The binder covers a mixed surface on glutaredoxin: a helical stretch bearing charged and small or branched nonpolar side chains, together with neighbouring strands and loops that present arginine, lysine and aspartate. All structures and outcomes described here come from a structure prediction model rather than from measurement, and real binding may differ.

Target sequence: MKRVVLYVADKCPHCKEAQRYLDSKGIKYRLTNAKMQRGRKELEAIGARSVPVLKIGDQMMAGWNQKNFDKMYNS

Starting minibinder, 74 residues: SSEEADPEEAAEIIKILVSGGNYEGAWKYVKDFAKENGIEMMAEVAIRLAEKYPDDEDIKTMVKIIKEYLKAQQ

Predicted structure:
């Protein structure tokens, strides 16, 4: 089972869409916000320019796309 | 939900950074992680890196560097 981290910011509709999908599928994930030190440092380290970002196992997905998420999560 | 750092997760983040060629970012992540979570937790991360990615030459190099760094912190 792959570890999932969802990186979000306040007032982010696509972040909420991603979160709702993960919740609807019962997928366990860590939620972290870019305003928090941990989320900010991780986003800076990976060079992300915007949210949402998902870490899916040892892969990263920039932006939310359900088809791409399902492919990465199930591969 | 976990309040504490997860060494498996940290190993995966380091792998992502190394795979993207961001060796400086990976090293910064390691140093920050060790400062925030302690050298024992960073040693666990190094163990997970070696276990998860035994054939990755860049990860092997990173593990060596991490171990040298941790020795210097003791």
């Amino acid at each position: 089972m792959k570890r999932v981290v969802l990186y979000v910011a306040d007032k982010c509709p696509h972040c909420k869409e991603a979160q709702r999908y993960l919740d609807s599928k019962g997928i366990k994930y860590r939620l972290t916000n870019a305003k928090m030190q941990r989320g900010r440092k991780e986003l800076e380290a990976i060079g992300a320019r915007s949210v949402p970002v998902l870490k899916i196992g040892d892969q990263m997905m920039a932006g939310w796309n359900q088809k791409n998420f399902d492919k990465m999560y199930n591969s | 939900s976990s309040e504490e750092a997860d060494p498996e997760e940290a190993a995966e983040i380091i792998k992502i950074l190394v795979s993207g060629g961001n060796y400086e970012g990976a090293w910064k992540y390691v140093k920050d992680f060790a400062k925030e979570n302690g050298i024992e937790m960073m040693a666990e991360v190094a163990i997970r890196l070696a276990e998860k990615y035994p054939d990755d030459e860049d990860i092997k190099t990173m593990v060596k560097i991490i171990k040298e760094y941790l020795k210097a912190q003791q």

Each step makes one or more swaps in the binder and is compared with the reference, the best design so far.

Problem: I'm planning to introduce Glu9Tyr. What happens to binding?

Solution: Predicted binding decreases. Glu9, in the binder's first helix, forms salt bridges with target Arg30 and Arg38, whereas the tyrosine variant cannot be placed reliably. A bulky, neutral ring probably suits this basic patch poorly. The starting design remains the reference.

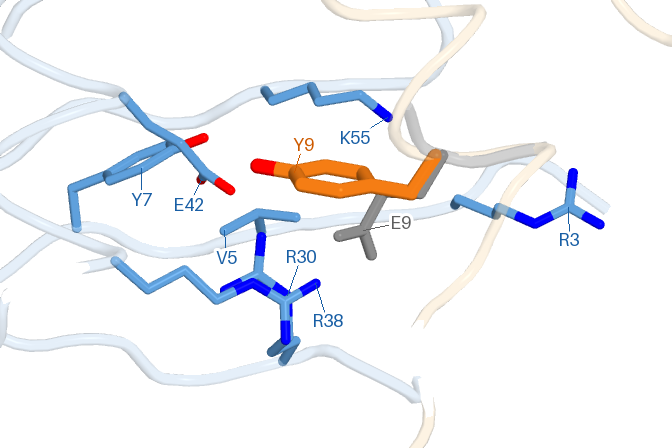
Glu9Tyr is laid onto the earlier design's pose, with the old side chain gray, the new one orange and target residues, including Arg30 and Arg38, blue. These views use one predicted model apiece and draw its polar contacts as dashes; the discussion ignores those that don't recur across predictions.

Problem: Predict the consequence of Glu9Asp for target engagement.

Solution: Much stronger engagement is predicted. Aspartate keeps the salt bridges to target Arg30 and Arg38, adds others to Arg3 and Lys55, and rests against that lysine. The shorter side chain seems to hold the same charge in a better spot among these basic groups. Glu9Asp is carried forward.

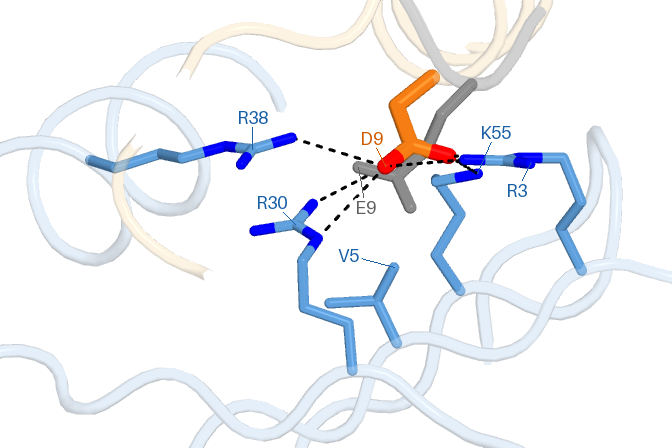
Glu9Asp is shown with target Arg3, Arg30, Arg38 and Lys55.

Problem: Pick the right word for the Asp6Asn variant's binding: stronger or weaker?

Solution: Weaker, by a wide predicted margin. Asp6, in the loop before the first helix, pairs with target Arg3. Asparagine has a similar shape without the charge, but the variant has no dependable bound arrangement, so the cause is uncertain. The swap is dropped.

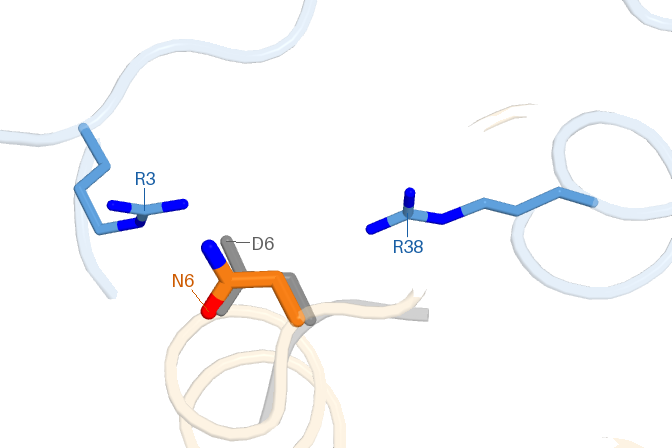
Asp6Asn appears beside target Arg3 and Arg38.

Problem: Would Gly20Gln tighten or loosen the grip on the target?

Solution: Tighten it, the model predicts. Gly20 in the first helix makes no lasting contact, while glutamine just reaches target Ile46. That light touch may help, as may glutamine's greater preference for a helix. Gly20Gln joins Glu9Asp in the reference.

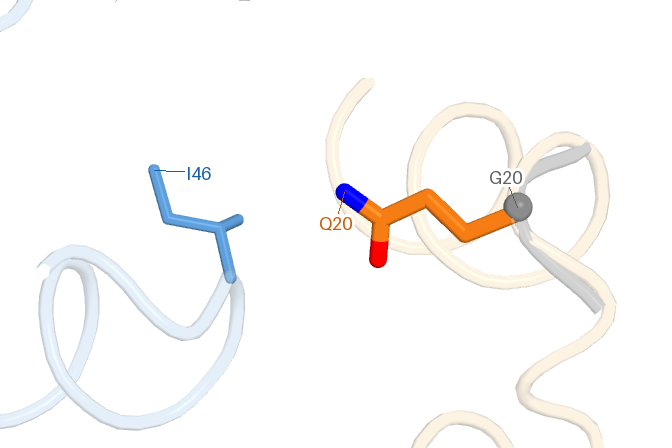
Gly20Gln is drawn with target Ile46.

Problem: Relative to the reference, would Glu8Leu be expected to raise or lower binding?

Solution: Neither; binding is expected to stay about level. Glutamate and leucine at this first-helix position both lie against target Arg3, which suggests that the contact depends little on charge. The reference keeps Glu8.

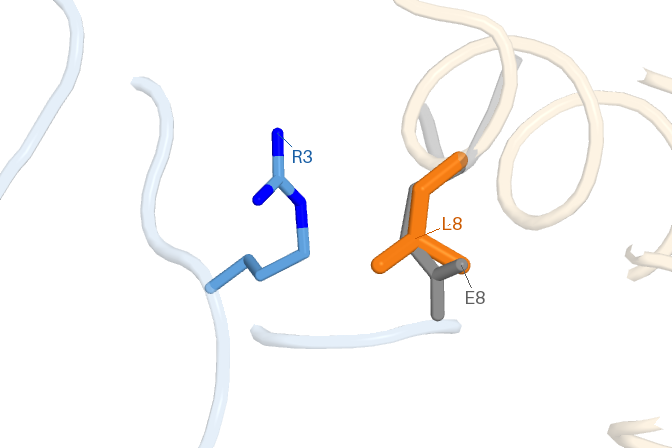
Glu8Leu is shown next to target Arg3.

Problem: Comment on whether Glu12Gln favours or disfavours binding to the target.

Solution: It strongly disfavours predicted binding. Glu12 in the first helix sits against target Lys55, Gly57 and Asp58 and forms a salt bridge with the lysine. Glutamine offers a hydrogen bond instead and trades contact with target Asp58 for Arg3. Elsewhere, binder Ile16 loses target Gln59 and binder Tyr29 loses target Ala45. The missing charge pair is a plausible cause, and Glu12 stays.

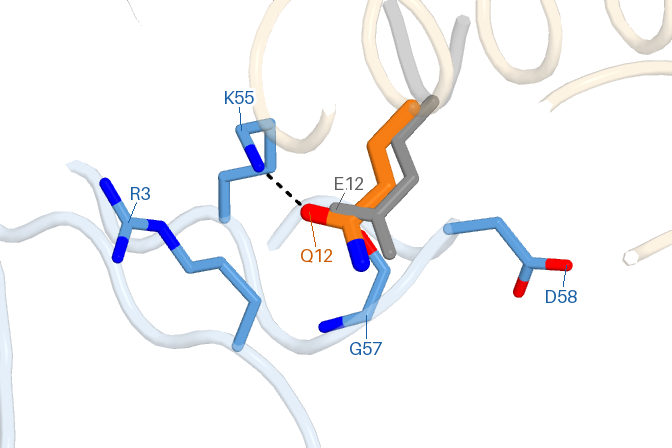
Glu12Gln appears among target Arg3, Lys55, Gly57 and Asp58.

Problem: I'm planning to introduce Tyr29Met. What happens to binding?

Solution: Computed binding decreases sharply. Tyr29, in the second helix, presses on target Ala45, which methionine only grazes. Binder Leu17 gains packing with target Ile46, but binder Ser2 loses its backbone hydrogen bond to target Arg38, and binder Glu36 its packing with target Lys41. A broad, rigid ring may cover the small alanine better than a flexible chain can. The reference is unchanged.

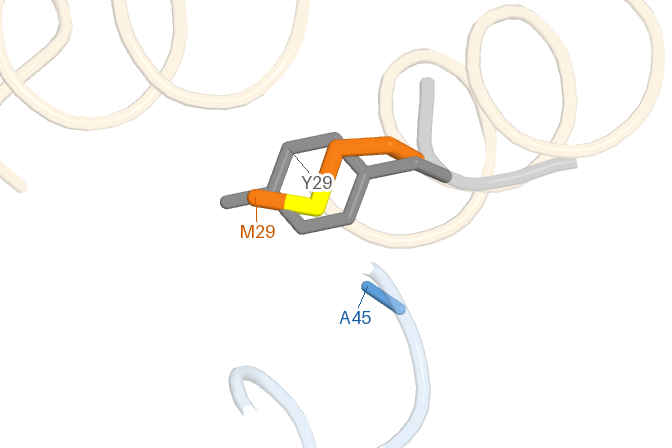
Tyr29Met is drawn with target Ala45.

Problem: Predict the consequence of Asp6Ser+Tyr29Met for target engagement.

Solution: Far weaker engagement is expected. In the reference, Asp6 pairs with target Arg3 and Tyr29 covers target Ala45; the variant finds no convincing position. Tyr29Met already causes a large fall alone, so this step says little about serine. Neither swap is kept.

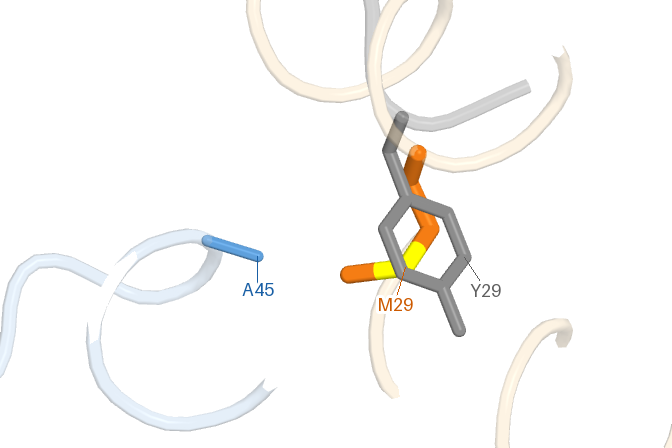
Tyr29Met is shown near target Ala45, with the variant laid onto the earlier design's pose.

Problem: Pick the right word for the Ile13Val+Lys15Ala variant's binding: stronger or weaker?

Solution: Much weaker, as modelled. In the first helix, Ile13 lies against target Glu42 and Lys55, and Lys15 against target Asp58. Both swaps shorten a contacting side chain and may leave gaps, but the variant's placement is too uncertain to tell, and their effects cannot be separated. Both are set aside.

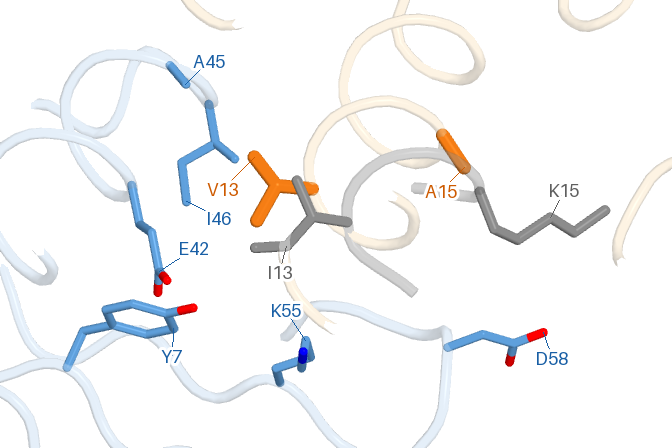
Ile13Val+Lys15Ala appears with target residues including Glu42, Ile46, Lys55 and Asp58.

Problem: Would Leu17Ala+Glu36Asp tighten or loosen the grip on the target?

Solution: Tighten it considerably, according to the prediction. Leu17 in the first helix only brushes target Ala45 and Ile46, and alanine retains the light contact with Ala45. In the second helix, Asp36 preserves glutamate's salt bridge to target Lys41 but not its packing. Meanwhile binder Ile13 and Ile16 come to rest on target Ile46, and binder Gln20 forms a hydrogen bond with that residue's backbone. Smaller side chains may let the binder settle closer, though neither swap can take the credit alone. Both enter the reference.

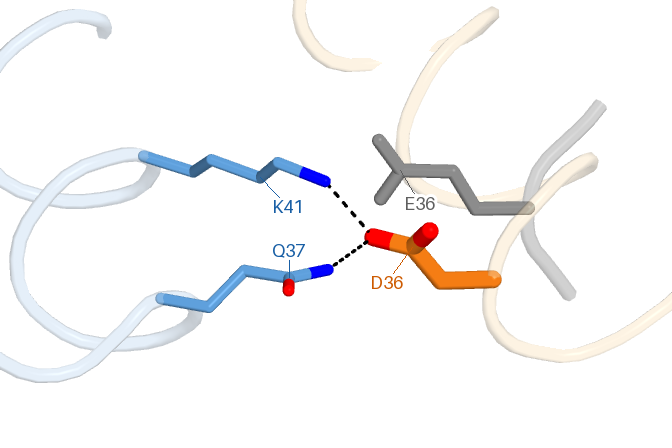
Glu36Asp is shown with target Gln37 and Lys41.

Problem: Relative to the reference, would Ala5Val+Glu12Asp be expected to raise or lower binding?

Solution: Neither; predicted binding is about the same. Valine in the opening loop skims target Arg38, as alanine does. Asp12 keeps glutamate's salt bridge to target Lys55 and its packing with Lys55, Gly57 and Asp58, consistent with charge mattering more than length here. The pair is not adopted.

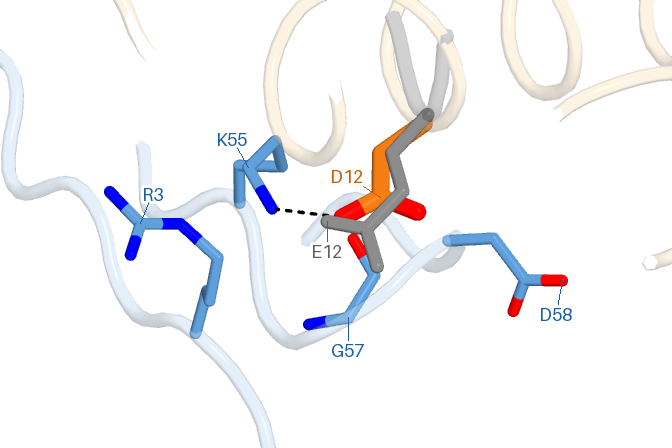
Glu12Asp is drawn among target Arg3, Lys55, Gly57 and Asp58.

Problem: Comment on whether Ala5Asp favours or disfavours binding to the target.

Solution: It does neither in the model. Where alanine hardly reaches target Arg38, aspartate forms salt bridges with Arg38 and Lys41, but it also comes near the negative charge of target Glu42. Attraction and repulsion may roughly cancel. Ala5 stays.

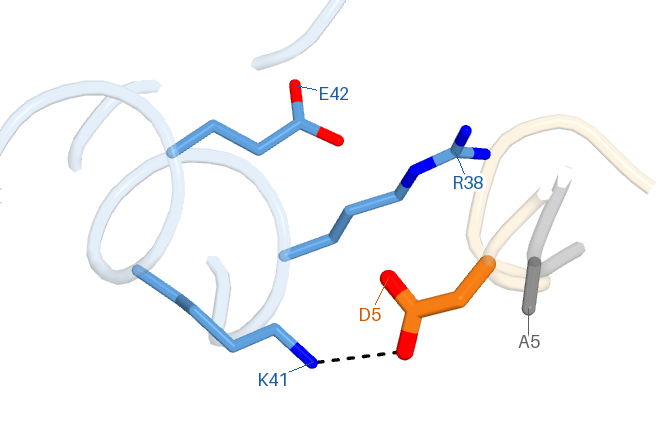
Ala5Asp appears with target Arg38, Lys41 and Glu42.

Problem: I'm planning to introduce Glu12Lys+Asp32Gln. What happens to binding?

Solution: Predicted binding decreases steeply. Glu12 pairs with target Lys55, and Asp32 in the second helix leans on target Lys41; with both replaced, no trustworthy complex emerges. A positive charge facing Lys55 is a reasonable suspect, but this step does not isolate it. The reference stands.

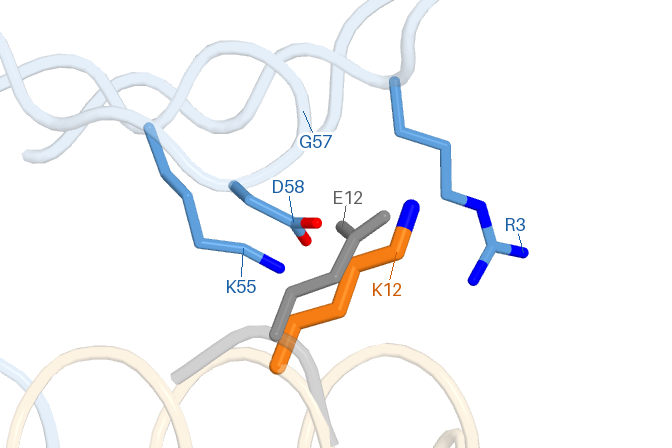
Glu12Lys is shown with target Arg3, Lys55, Gly57 and Asp58.

Problem: Predict the consequence of Asp6Ser alone for target engagement.

Solution: Essentially no change is predicted. Serine replaces the salt bridge to target Arg3 with a hydrogen bond, so this reference appears not to need a charge here. The contacts do not explain why asparagine fares so differently, although that swap is made on an earlier reference. Asp6 is retained.

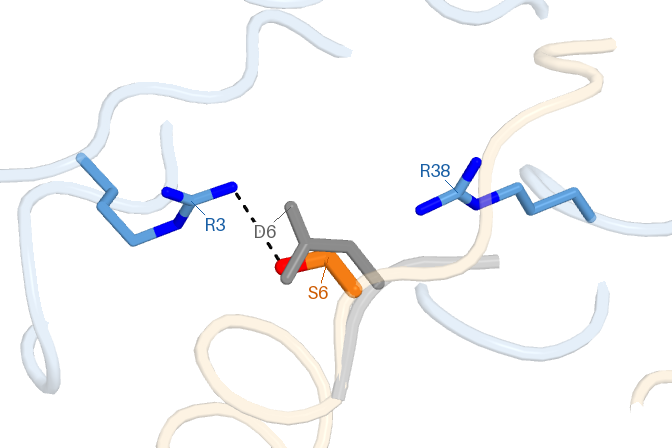
Asp6Ser is drawn beside target Arg3 and Arg38.

Problem: Pick the right word for the Glu12Lys variant's binding: stronger or weaker?

Solution: Far weaker, by prediction. The acid that pairs with target Lys55 becomes a base, and the binder can no longer be positioned with confidence. Lost attraction, perhaps with added repulsion, is the likely reason, and the fall occurs even without Asp32Gln. The swap is discarded.

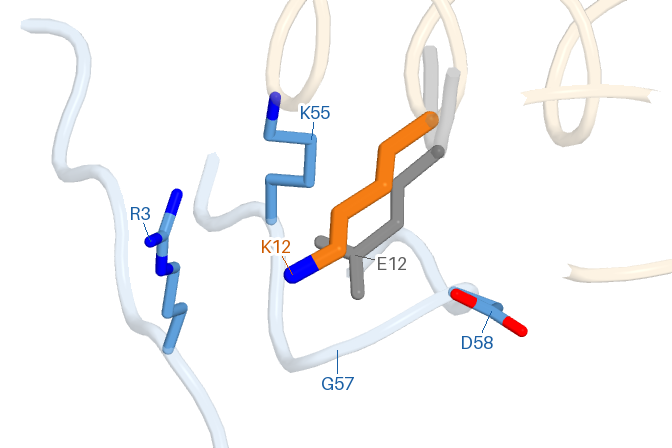
Glu12Lys appears near target Arg3, Lys55, Gly57 and Asp58.

Problem: Would Asp6Trp+Ile13Asn tighten or loosen the grip on the target?

Solution: Loosen it greatly, the model predicts. Asp6 pairs with target Arg3, and Ile13 nestles against target Glu42, Ile46 and Lys55; the variant yields no reliable contacts to compare. A bulky ring in the loop, a polar amide at a packing position, or both could be responsible. Neither is carried forward.

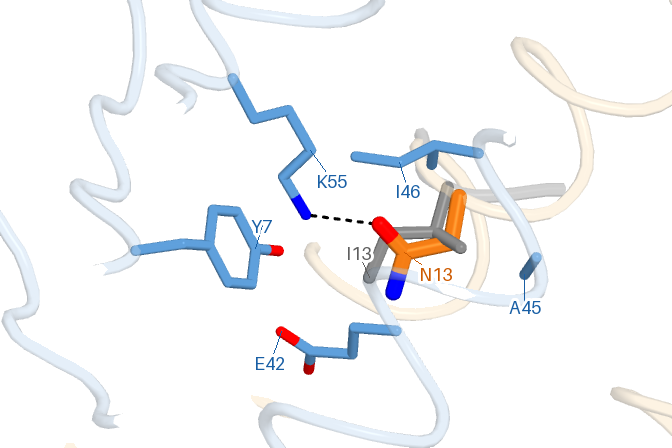
Ile13Asn is shown with target residues including Glu42, Ile46 and Lys55.

Problem: Relative to the reference, would Glu4Leu be expected to raise or lower binding?

Solution: Neither; computed binding hardly moves. This loop residue uses its backbone to form a hydrogen bond with target Arg38, and leucine does the same, which probably explains why the side chain matters little. Glu4 remains.

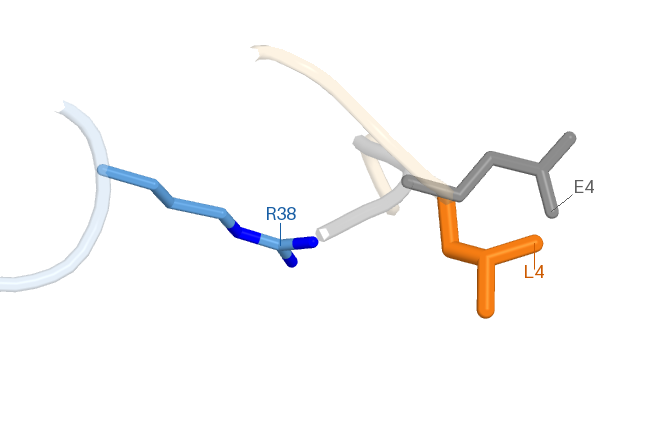
Glu4Leu is drawn with target Arg38.

Problem: Comment on whether Glu8Leu favours or disfavours binding in the current reference.

Solution: It is predicted to do neither. As on the earlier reference, either side chain rests against target Arg3, presumably through its nonpolar carbons. The swap is again left out.

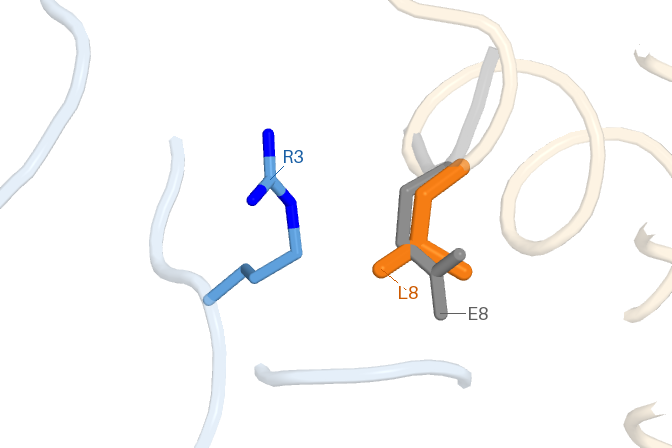
Glu8Leu appears alongside target Arg3.

Problem: I'm planning to introduce Tyr29Val. What happens to binding?

Solution: Modelled binding decreases greatly. Tyr29 now lies across target Glu42 and Ala45, while valine scarcely reaches Ala45. Binder Ala17 and Asn22 gain contacts with that alanine, but binder Glu4, Asp9 and Ile13 lose their links to target Arg38, Arg3 and Ile46, respectively, and Asp9 comes near the like charge of target Glu42. As with methionine, removing the ring seems to shift how the binder sits. Tyr29 is kept.

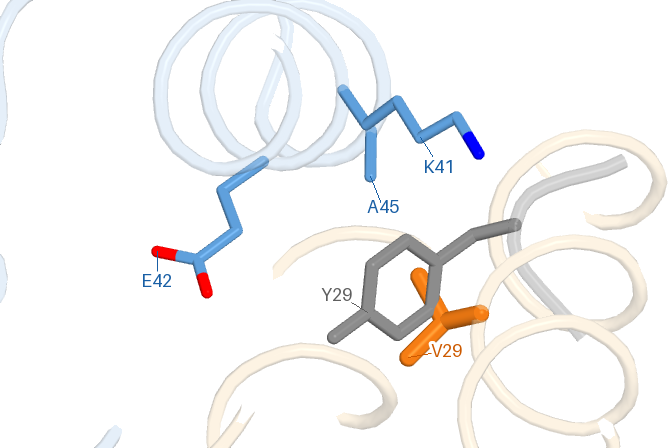
Tyr29Val is shown with target Lys41, Glu42 and Ala45.

The best design of the series carries Glu9Asp+Leu17Ala+Gly20Gln+Glu36Asp. It is predicted to bind far better than the start, with a confidently modelled interface.

Final sequence: SSEEADPEDAAEIIKIAVSQGNYEGAWKYVKDFAKDNGIEMMAEVAIRLAEKYPDDEDIKTMVKIIKEYLKAQQ

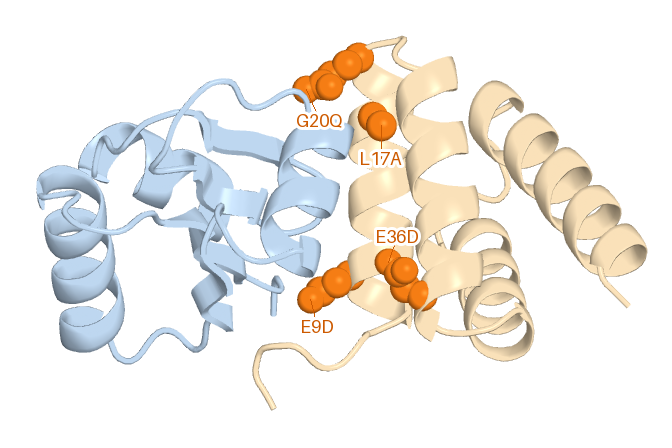
The whole final complex is shown with the target pale blue, the binder pale orange and the side chains that differ from the start as orange spheres.

Against this target, the predictions favour well-placed acids on the binder's first helix. Position 9 does best with aspartate, which in the final design pairs with target Arg3, Arg30 and Lys55. Position 12 calls for a negative charge beside target Lys55, and either acid appears to serve.

They also favour a close fit around target Ala45 and Ile46, supplied by the binder's aromatic Tyr29, nonpolar Ile13 and Ile16, and hydrogen-bonding Gln20. Support for the isoleucines is less direct, since Ile13 changes only alongside other swaps and Ile16 is never varied. A small Ala17 and an Asp36 that pairs with target Lys41 are favoured in combination.

Binder positions 4, 5 and 8 tolerate the swaps tried, and position 6 accepts aspartate or serine in the final setting. The predictions argue against asparagine at 6, tyrosine at 9, a neutral or positive residue at 12, trimming 13 and 15 together, and giving up the ring at 29.